Interviewer: The binder covers a mostly helical surface of a MerR family transcriptional regulator from Betaproteobacteria, where hydrophobic side chains lie beside several arginines.

The target sequence is: MGEQVFNITELAQEFDITTRAIRFYEDQGLLEPERAGQRRIYNRRDRVRLMLILRGKRIGLSLQEIRELFALYDAAHDDAPQLQEFIRILARKEQQLLAQMEDIKVVLTEIGQLRGQCEKSLGKRANGHNQAKEL

The starting 82-residue minibinder is: MSRRRPPPPFFDLFLRLFFSSFPSRSSSVSREERLRDALIFFQYAVEDEGIDEEEVVRFLADEFGYDEEDIEEVIRRYEASQ

How do they meet?

Designer: The binder's first helix lays phenylalanines and a leucine on the hydrophobic area, while its second mixes nonpolar contacts with salt bridges. All structures and binding changes here are computed, not measured. Each round mutates the template, the best binder so far, and the residues it contacts belong to the target.

Interviewer: Binder Phe19 rests on target Met51 and Arg55. With F19W, would binding get stronger?

Designer: Yes, it is predicted to strengthen, and this becomes the template. Tryptophan keeps the same partners, and its larger ring probably covers more of the methionine and the arginine's long side chain.

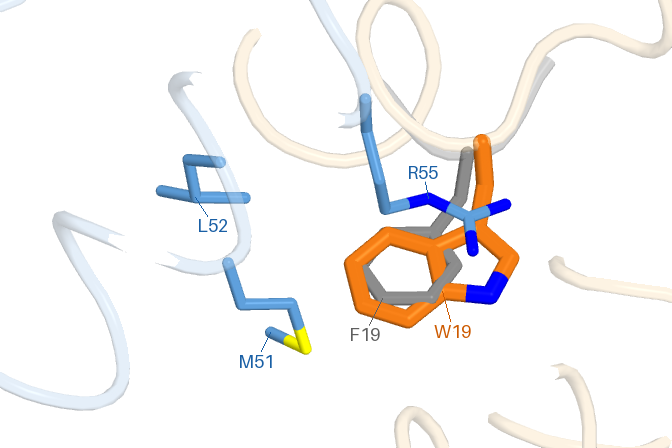
F19W beside target Met51, Leu52 and Arg55, with the old side chain gray, the new one orange and target residues blue. These views use one predicted model apiece and draw its polar contacts as dashes; the text goes by what most predictions agree on, which may be fewer bonds.

Interviewer: Binder Phe14 contacts Leu52, Leu69, Phe70 and Tyr73. Suppose someone swaps in F14I. Is that an upgrade?

Designer: More of a wash in the prediction, so the template stays. Isoleucine keeps only Tyr73 but adds Phe86, while binder Leu13 reaches Phe86 and binder Phe18 reaches Ile66. That repacking may offset the lost ring.

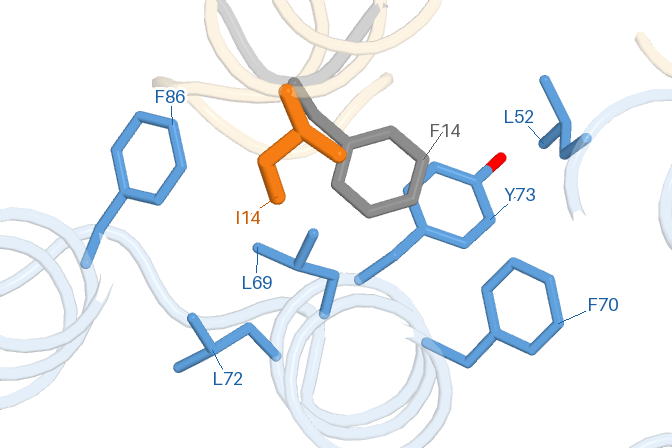
F14I with target Leu52, Leu69, Phe70, Leu72, Tyr73 and Phe86.

Interviewer: F14W/L17M changes that same phenylalanine and binder Leu17, which sits against Ile59, Leu69, Phe86 and Leu90. Does the association become less stable?

Designer: Yes, the modelled association is less stable. Trp14 keeps the old partners, adds Phe86 and hydrogen-bonds to the Leu69 backbone, but Met17 touches only Leu61 and Leu90. Crowding by the larger ring or looser methionine packing could be responsible.

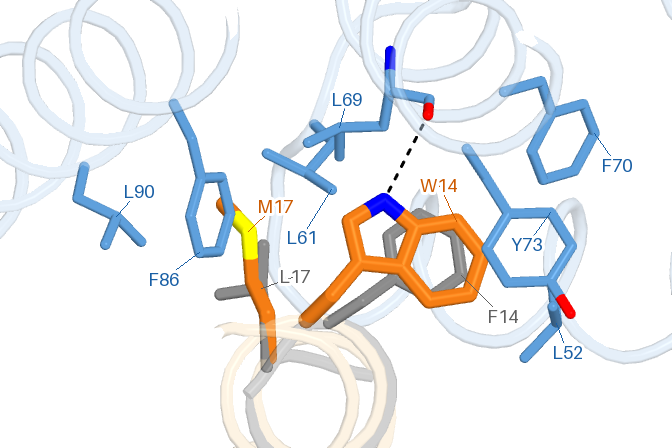
F14W/L17M with target Leu52, Leu61, Leu69, Phe70, Tyr73, Phe86 and Leu90.

Interviewer: Binder Pro9, in the first helix, only grazes Asp78. Does the P9K variant bind less well than the template?

Designer: No, it is expected to bind about as well, and the template stands. Lys9 makes a backbone hydrogen bond with Asp78 but no salt bridge, so its charge seems to go unused.

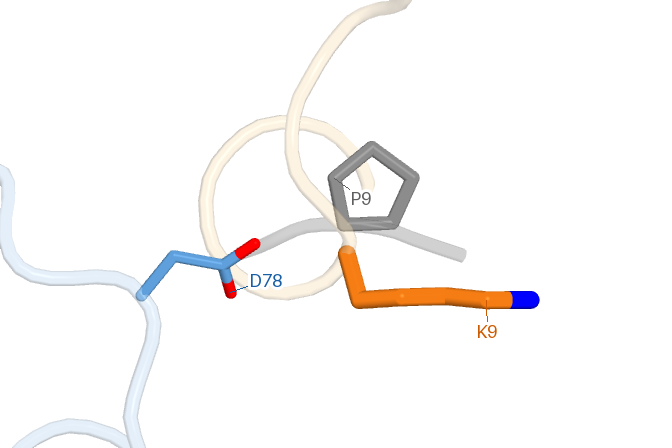
P9K beside target Asp78.

Interviewer: Binder Phe10 nestles among Leu72, Tyr73, Gln82, Leu83 and Phe86, with a backbone hydrogen bond to Asp78. Is F10R worse at binding?

Designer: Yes, far worse by prediction. Arg10 touches only Tyr73 and Ala76, and binder Leu17 loses Ile59 and Phe86. A charged group is probably unwelcome in this largely hydrophobic pocket, and the disturbance seems to spread along the helix.

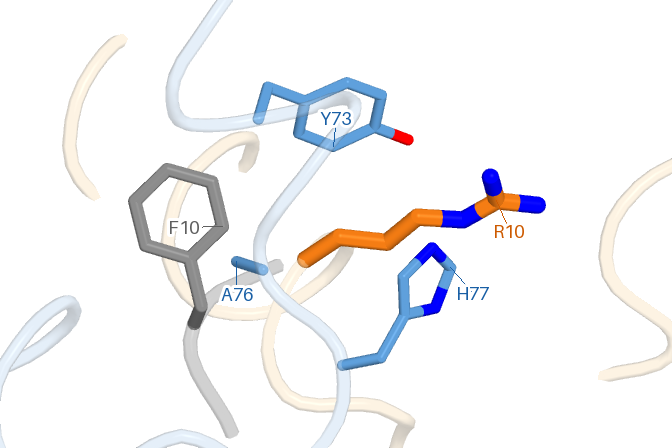
F10R with target Tyr73, Ala76 and His77, the old binder laid onto the new pose.

Interviewer: Back to binder Leu17, among Ile59, Leu69, Phe86 and Leu90. If the binder carried L17T, would binding strengthen?

Designer: No, predicted binding weakens sharply. Threonine merely brushes Ile59, Leu69 and Leu90. It is likely too short and polar to fill the space that leucine occupies.

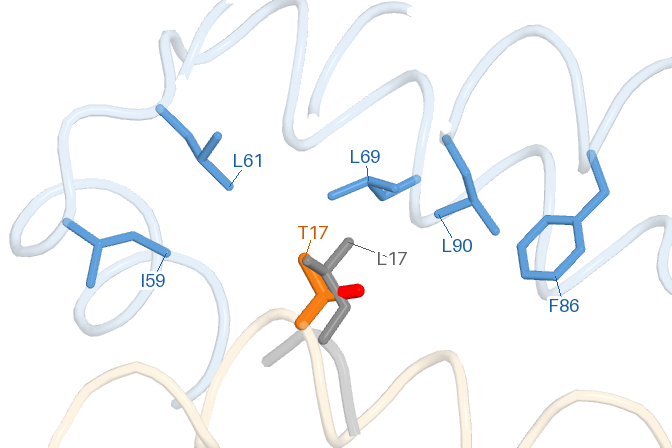
L17T with target Ile59, Leu61, Leu69, Phe86 and Leu90.

Interviewer: In the binder's second helix, Glu33 forms a salt bridge with Arg58, and Tyr44 lies against target Arg44, Arg45 and Val48. Would E33P/Y44I be an upgrade?

Designer: No, a large predicted downgrade. Pro33 has no lasting contact, Ile44 loses Arg45, and binder Glu47 and Asp48 no longer lean on target Arg44. The missing salt bridge, proline's strain on a helix and the lost ring could each contribute.

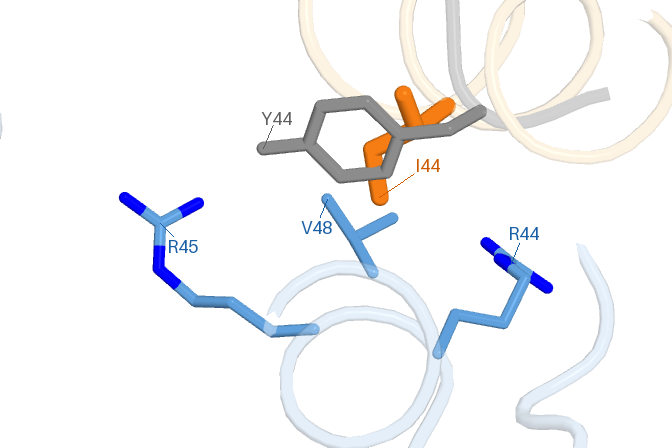
Y44I with target Arg44, Arg45 and Val48.

Interviewer: Binder Asp48 also makes a salt bridge, with target Arg44. Does D48Y destabilize the association?

Designer: Yes, computed stability falls. Tyrosine settles against Arg45 instead, which apparently does not repay the lost charge pairing.

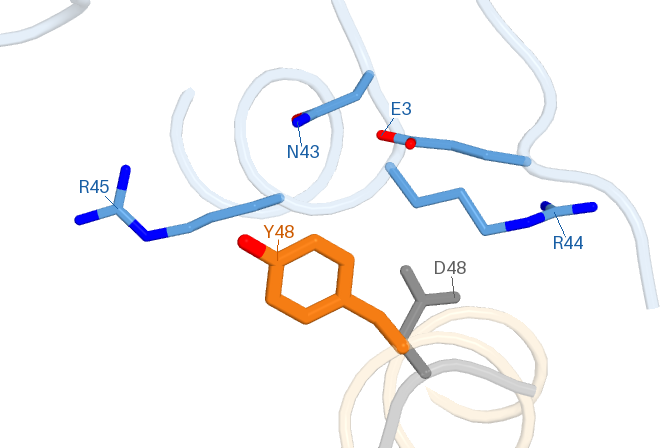
D48Y with target Glu3, Asn43, Arg44 and Arg45.

Interviewer: Binder Val29, in a loop, touches Arg58. Does V29Y bind less well than the template?

Designer: No, about as well in the prediction, so we keep the template. Tyrosine meets the same arginine and finds no other partner, suggesting that extra bulk buys little here.

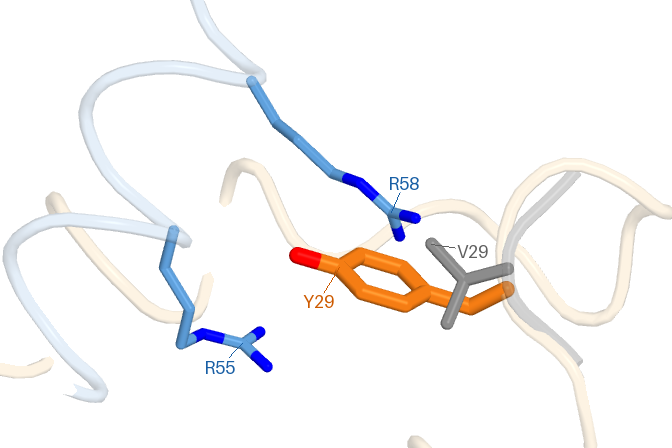
V29Y with target Arg55 and Arg58.

Interviewer: Binder Ile40, in the second helix, fits among Phe15, Arg47, Val48 and Met51. Is I40E worse at binding?

Designer: Yes, it is predicted to be much worse. Glutamate keeps only Met51 and forms no salt bridge with Arg47, while binder Arg36 loses its backbone hydrogen bond with target Glu14. Despite the nearby arginine, this site seems to need nonpolar packing.

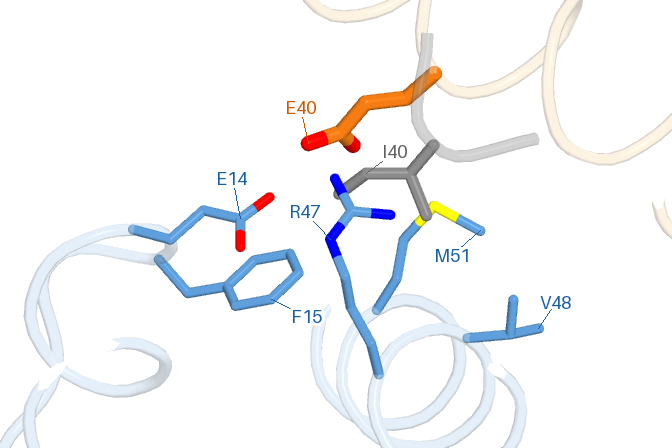
I40E with target Glu14, Phe15, Arg47, Val48 and Met51.

Interviewer: Return to binder Pro9 and its faint contact with Asp78. Would P9N make binding stronger?

Designer: No, modelled binding stays about the same, as does the template. Asparagine makes no consistent contact. Together with the lysine result, that suggests this side chain matters little.

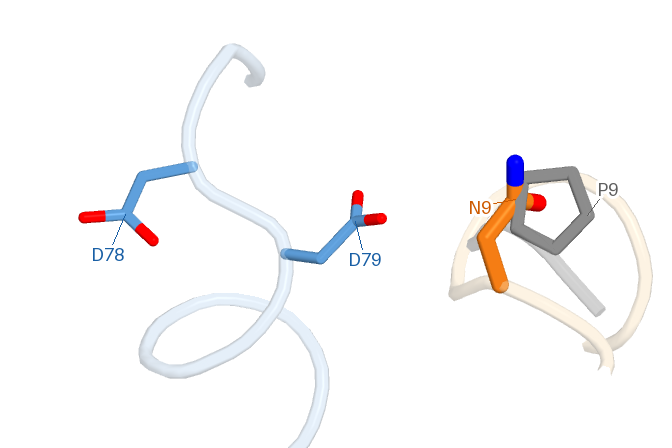
P9N with target Asp78 and Asp79.

Interviewer: F10L/W19F changes binder Phe10, in its pocket by Leu72 and Phe86, and restores phenylalanine where Trp19 covers Met51 and Arg55. An upgrade?

Designer: No, a predicted downgrade. Leu10 retains Leu72, Gln82 and Phe86 but loses Tyr73, Leu83 and the Asp78 hydrogen bond. Phe19 keeps the same partners, yet reversing the earlier gain could explain the drop, so leucine's share is unclear.

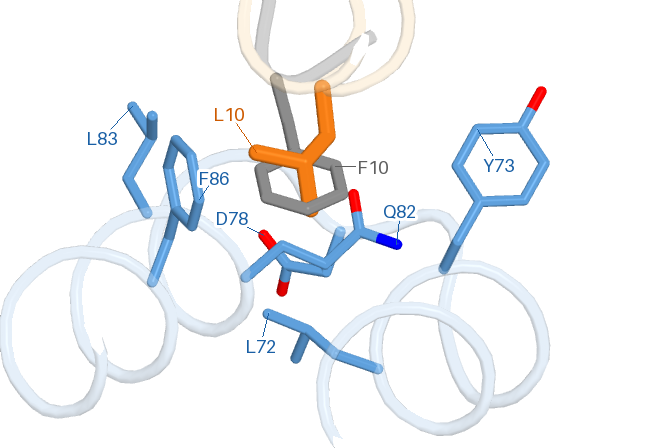
F10L with target Leu72, Tyr73, Asp78, Gln82, Leu83 and Phe86.

Interviewer: Binder Phe22, in a loop, touches Ile59. Does F22Y make the association less stable?

Designer: No, computed stability is about the same, and the template is unchanged. Tyrosine trades Ile59 for packing against Arg55 and hydrogen bonds to Arg55 and Arg58. Such bonds compete with water, which may limit their value.

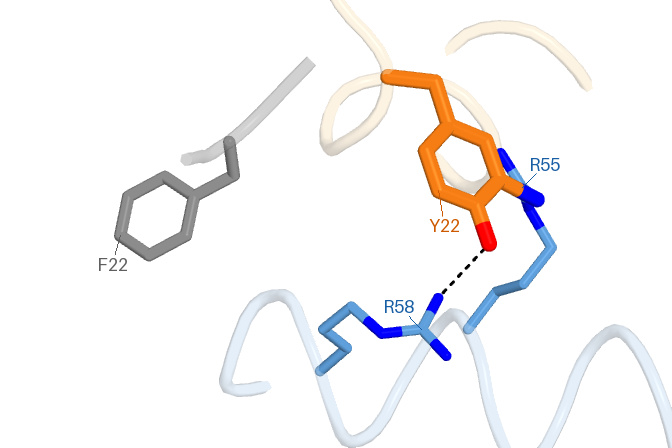
F22Y with target Arg55 and Arg58, the old binder laid onto the new pose.

Interviewer: Binder Asp37 touches Met51 and forms a salt bridge with Arg55, near Ile40 in its Phe15, Arg47, Val48 and Met51 site. Does D37Y/I40Y bind less well?

Designer: Yes, far less well, according to the prediction. Tyr37 contacts Phe15, Met51 and Arg55, but the salt bridge is gone. Tyr40 hydrogen-bonds to target Glu14 and leaves Val48 and Met51. Lost charge pairing and awkward bulk are both plausible causes, and this round cannot separate them.

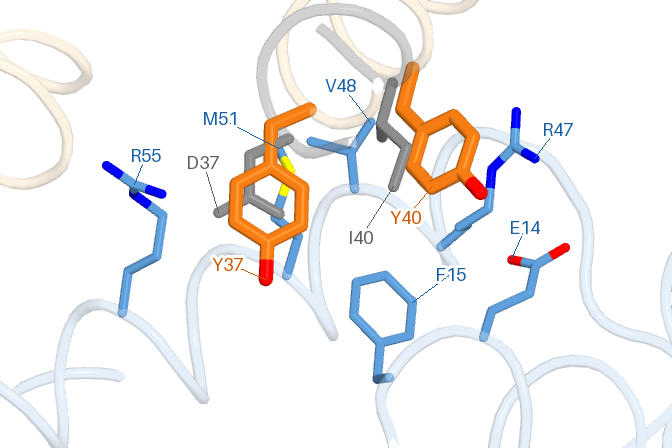
D37Y/I40Y with target Glu14, Phe15, Arg47, Val48, Met51 and Arg55.

Interviewer: Binder Trp19 lies over Met51 and Arg55. Is W19D worse than the template?

Designer: Yes, far worse in predicted binding. Aspartate holds no stable contact, even with Arg55, and the binder shifts on the target. This position probably needs broad nonpolar cover, which a short acid cannot supply.

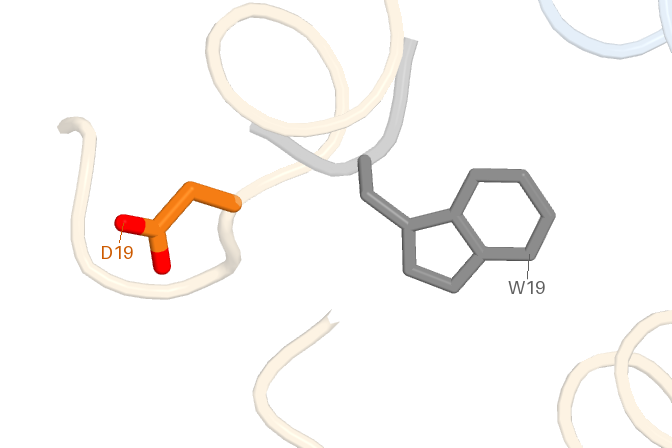
W19D, the old binder laid onto the new pose, with no target residue close enough to draw.

Interviewer: Binder Phe10 and Phe14 both touch Tyr73, the former also Leu72, Gln82, Leu83 and Phe86, the latter Leu52, Leu69 and Phe70. With F10I/F14I, would binding get stronger?

Designer: Yes, it is predicted to strengthen, making this the template. Ile10 contacts Leu72, Asp78, Gln82, Leu83 and Phe86, while Ile14 meets Leu72, Tyr73 and Phe86. Binder Phe11, Leu13 and Phe18 gain Ala76, Phe86 and Ile66, respectively. Smaller branched side chains may let the helix settle more snugly. F14I alone is neutral, so F10I appears to matter, though it may depend on its partner.

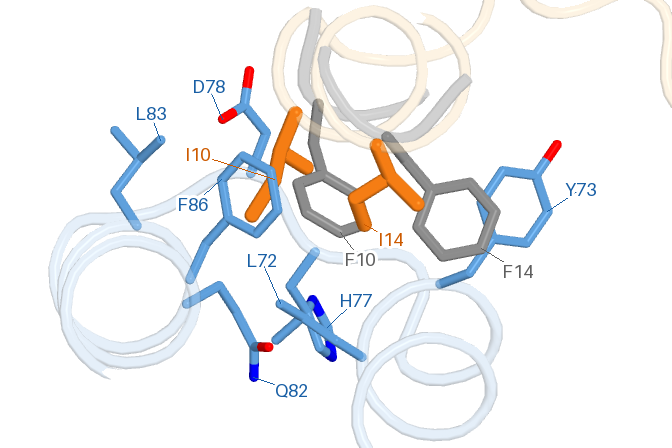
F10I/F14I with target Leu72, Tyr73, His77, Asp78, Gln82, Leu83 and Phe86.

Interviewer: Binder Phe18 now contacts Leu52, Gly56, Ile66 and Leu69, with a backbone hydrogen bond to Arg55, while loop residue Ser21 has no regular partner. Would F18M/S21E be an upgrade?

Designer: No, the prediction is a downgrade. Met18 keeps the hydrogen bond, Leu52 and Leu69, but exchanges Gly56 and Ile66 for Leu61. Glu21 hardly reaches Arg55. A flexible chain may fill the ring's space less well, although the glutamate could also be responsible.

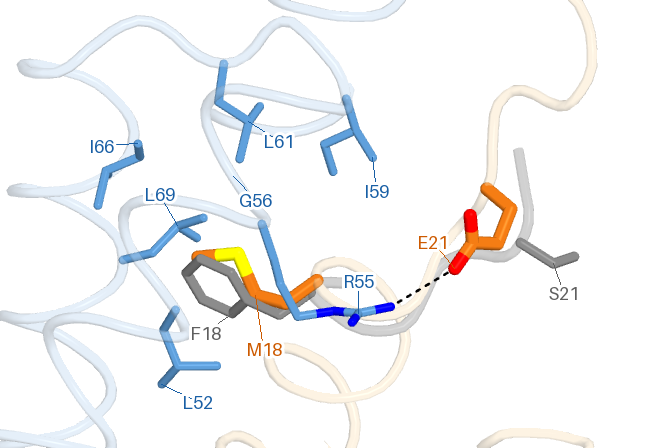
F18M/S21E with target Leu52, Arg55, Gly56, Ile59, Leu61, Ile66 and Leu69.

Interviewer: In this template, binder Trp19 touches Leu52 as well as Met51 and Arg55. Does W19M make the association less stable?

Designer: Yes, modelled stability drops. Methionine keeps Met51 and Arg55 and adds a backbone hydrogen bond to Arg55, but loses Leu52. As with phenylalanine and aspartate, it probably offers too little surface to replace tryptophan.

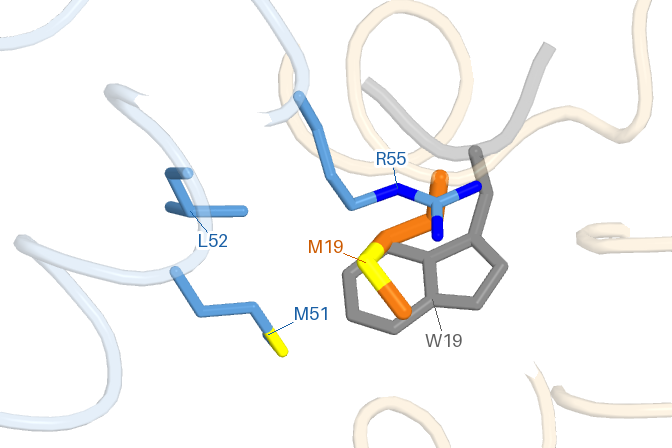
W19M with target Met51, Leu52 and Arg55.

Interviewer: Which design comes out best overall?

Designer: The one carrying F10I/F14I/F19W. It is predicted to bind better than the start, with a confidently modelled interface.

Its sequence is: MSRRRPPPPIFDLILRLFWSSFPSRSSSVSREERLRDALIFFQYAVEDEGIDEEEVVRFLADEFGYDEEDIEEVIRRYEASQ

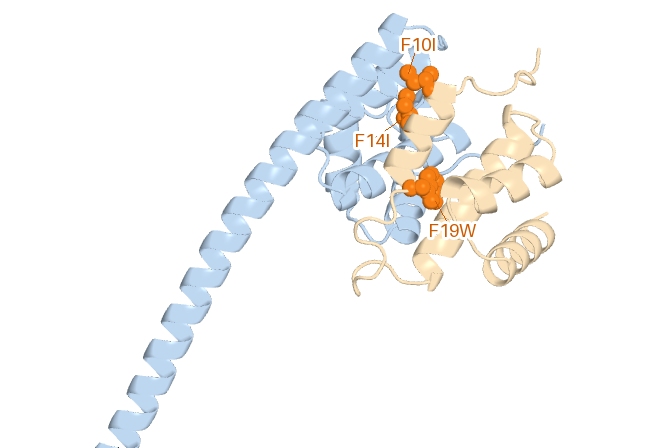
The whole final complex, target pale blue and binder pale orange, with side chains that differ from the start as orange spheres.

Interviewer: What does this target want from a binder?

Designer: The predictions favor a hydrophobic first helix. That means paired isoleucines at binder positions 10 and 14 against target Leu72 and Phe86, leucine at 17, probably phenylalanine at 18, and tryptophan at 19 over target Met51 and Arg55. On the second helix, they favor Ile40 in its nonpolar site and Asp48 paired with target Arg44. Binder Glu33, Asp37 and Tyr44 also look worth keeping, though they change only in double mutations.

Binder positions 9, 22 and 29 tolerate the substitutions tried, without predicted gain. The things to avoid are charge at binder positions 10, 19 and 40, a short polar residue at 17, and trading salt bridges for aromatic bulk.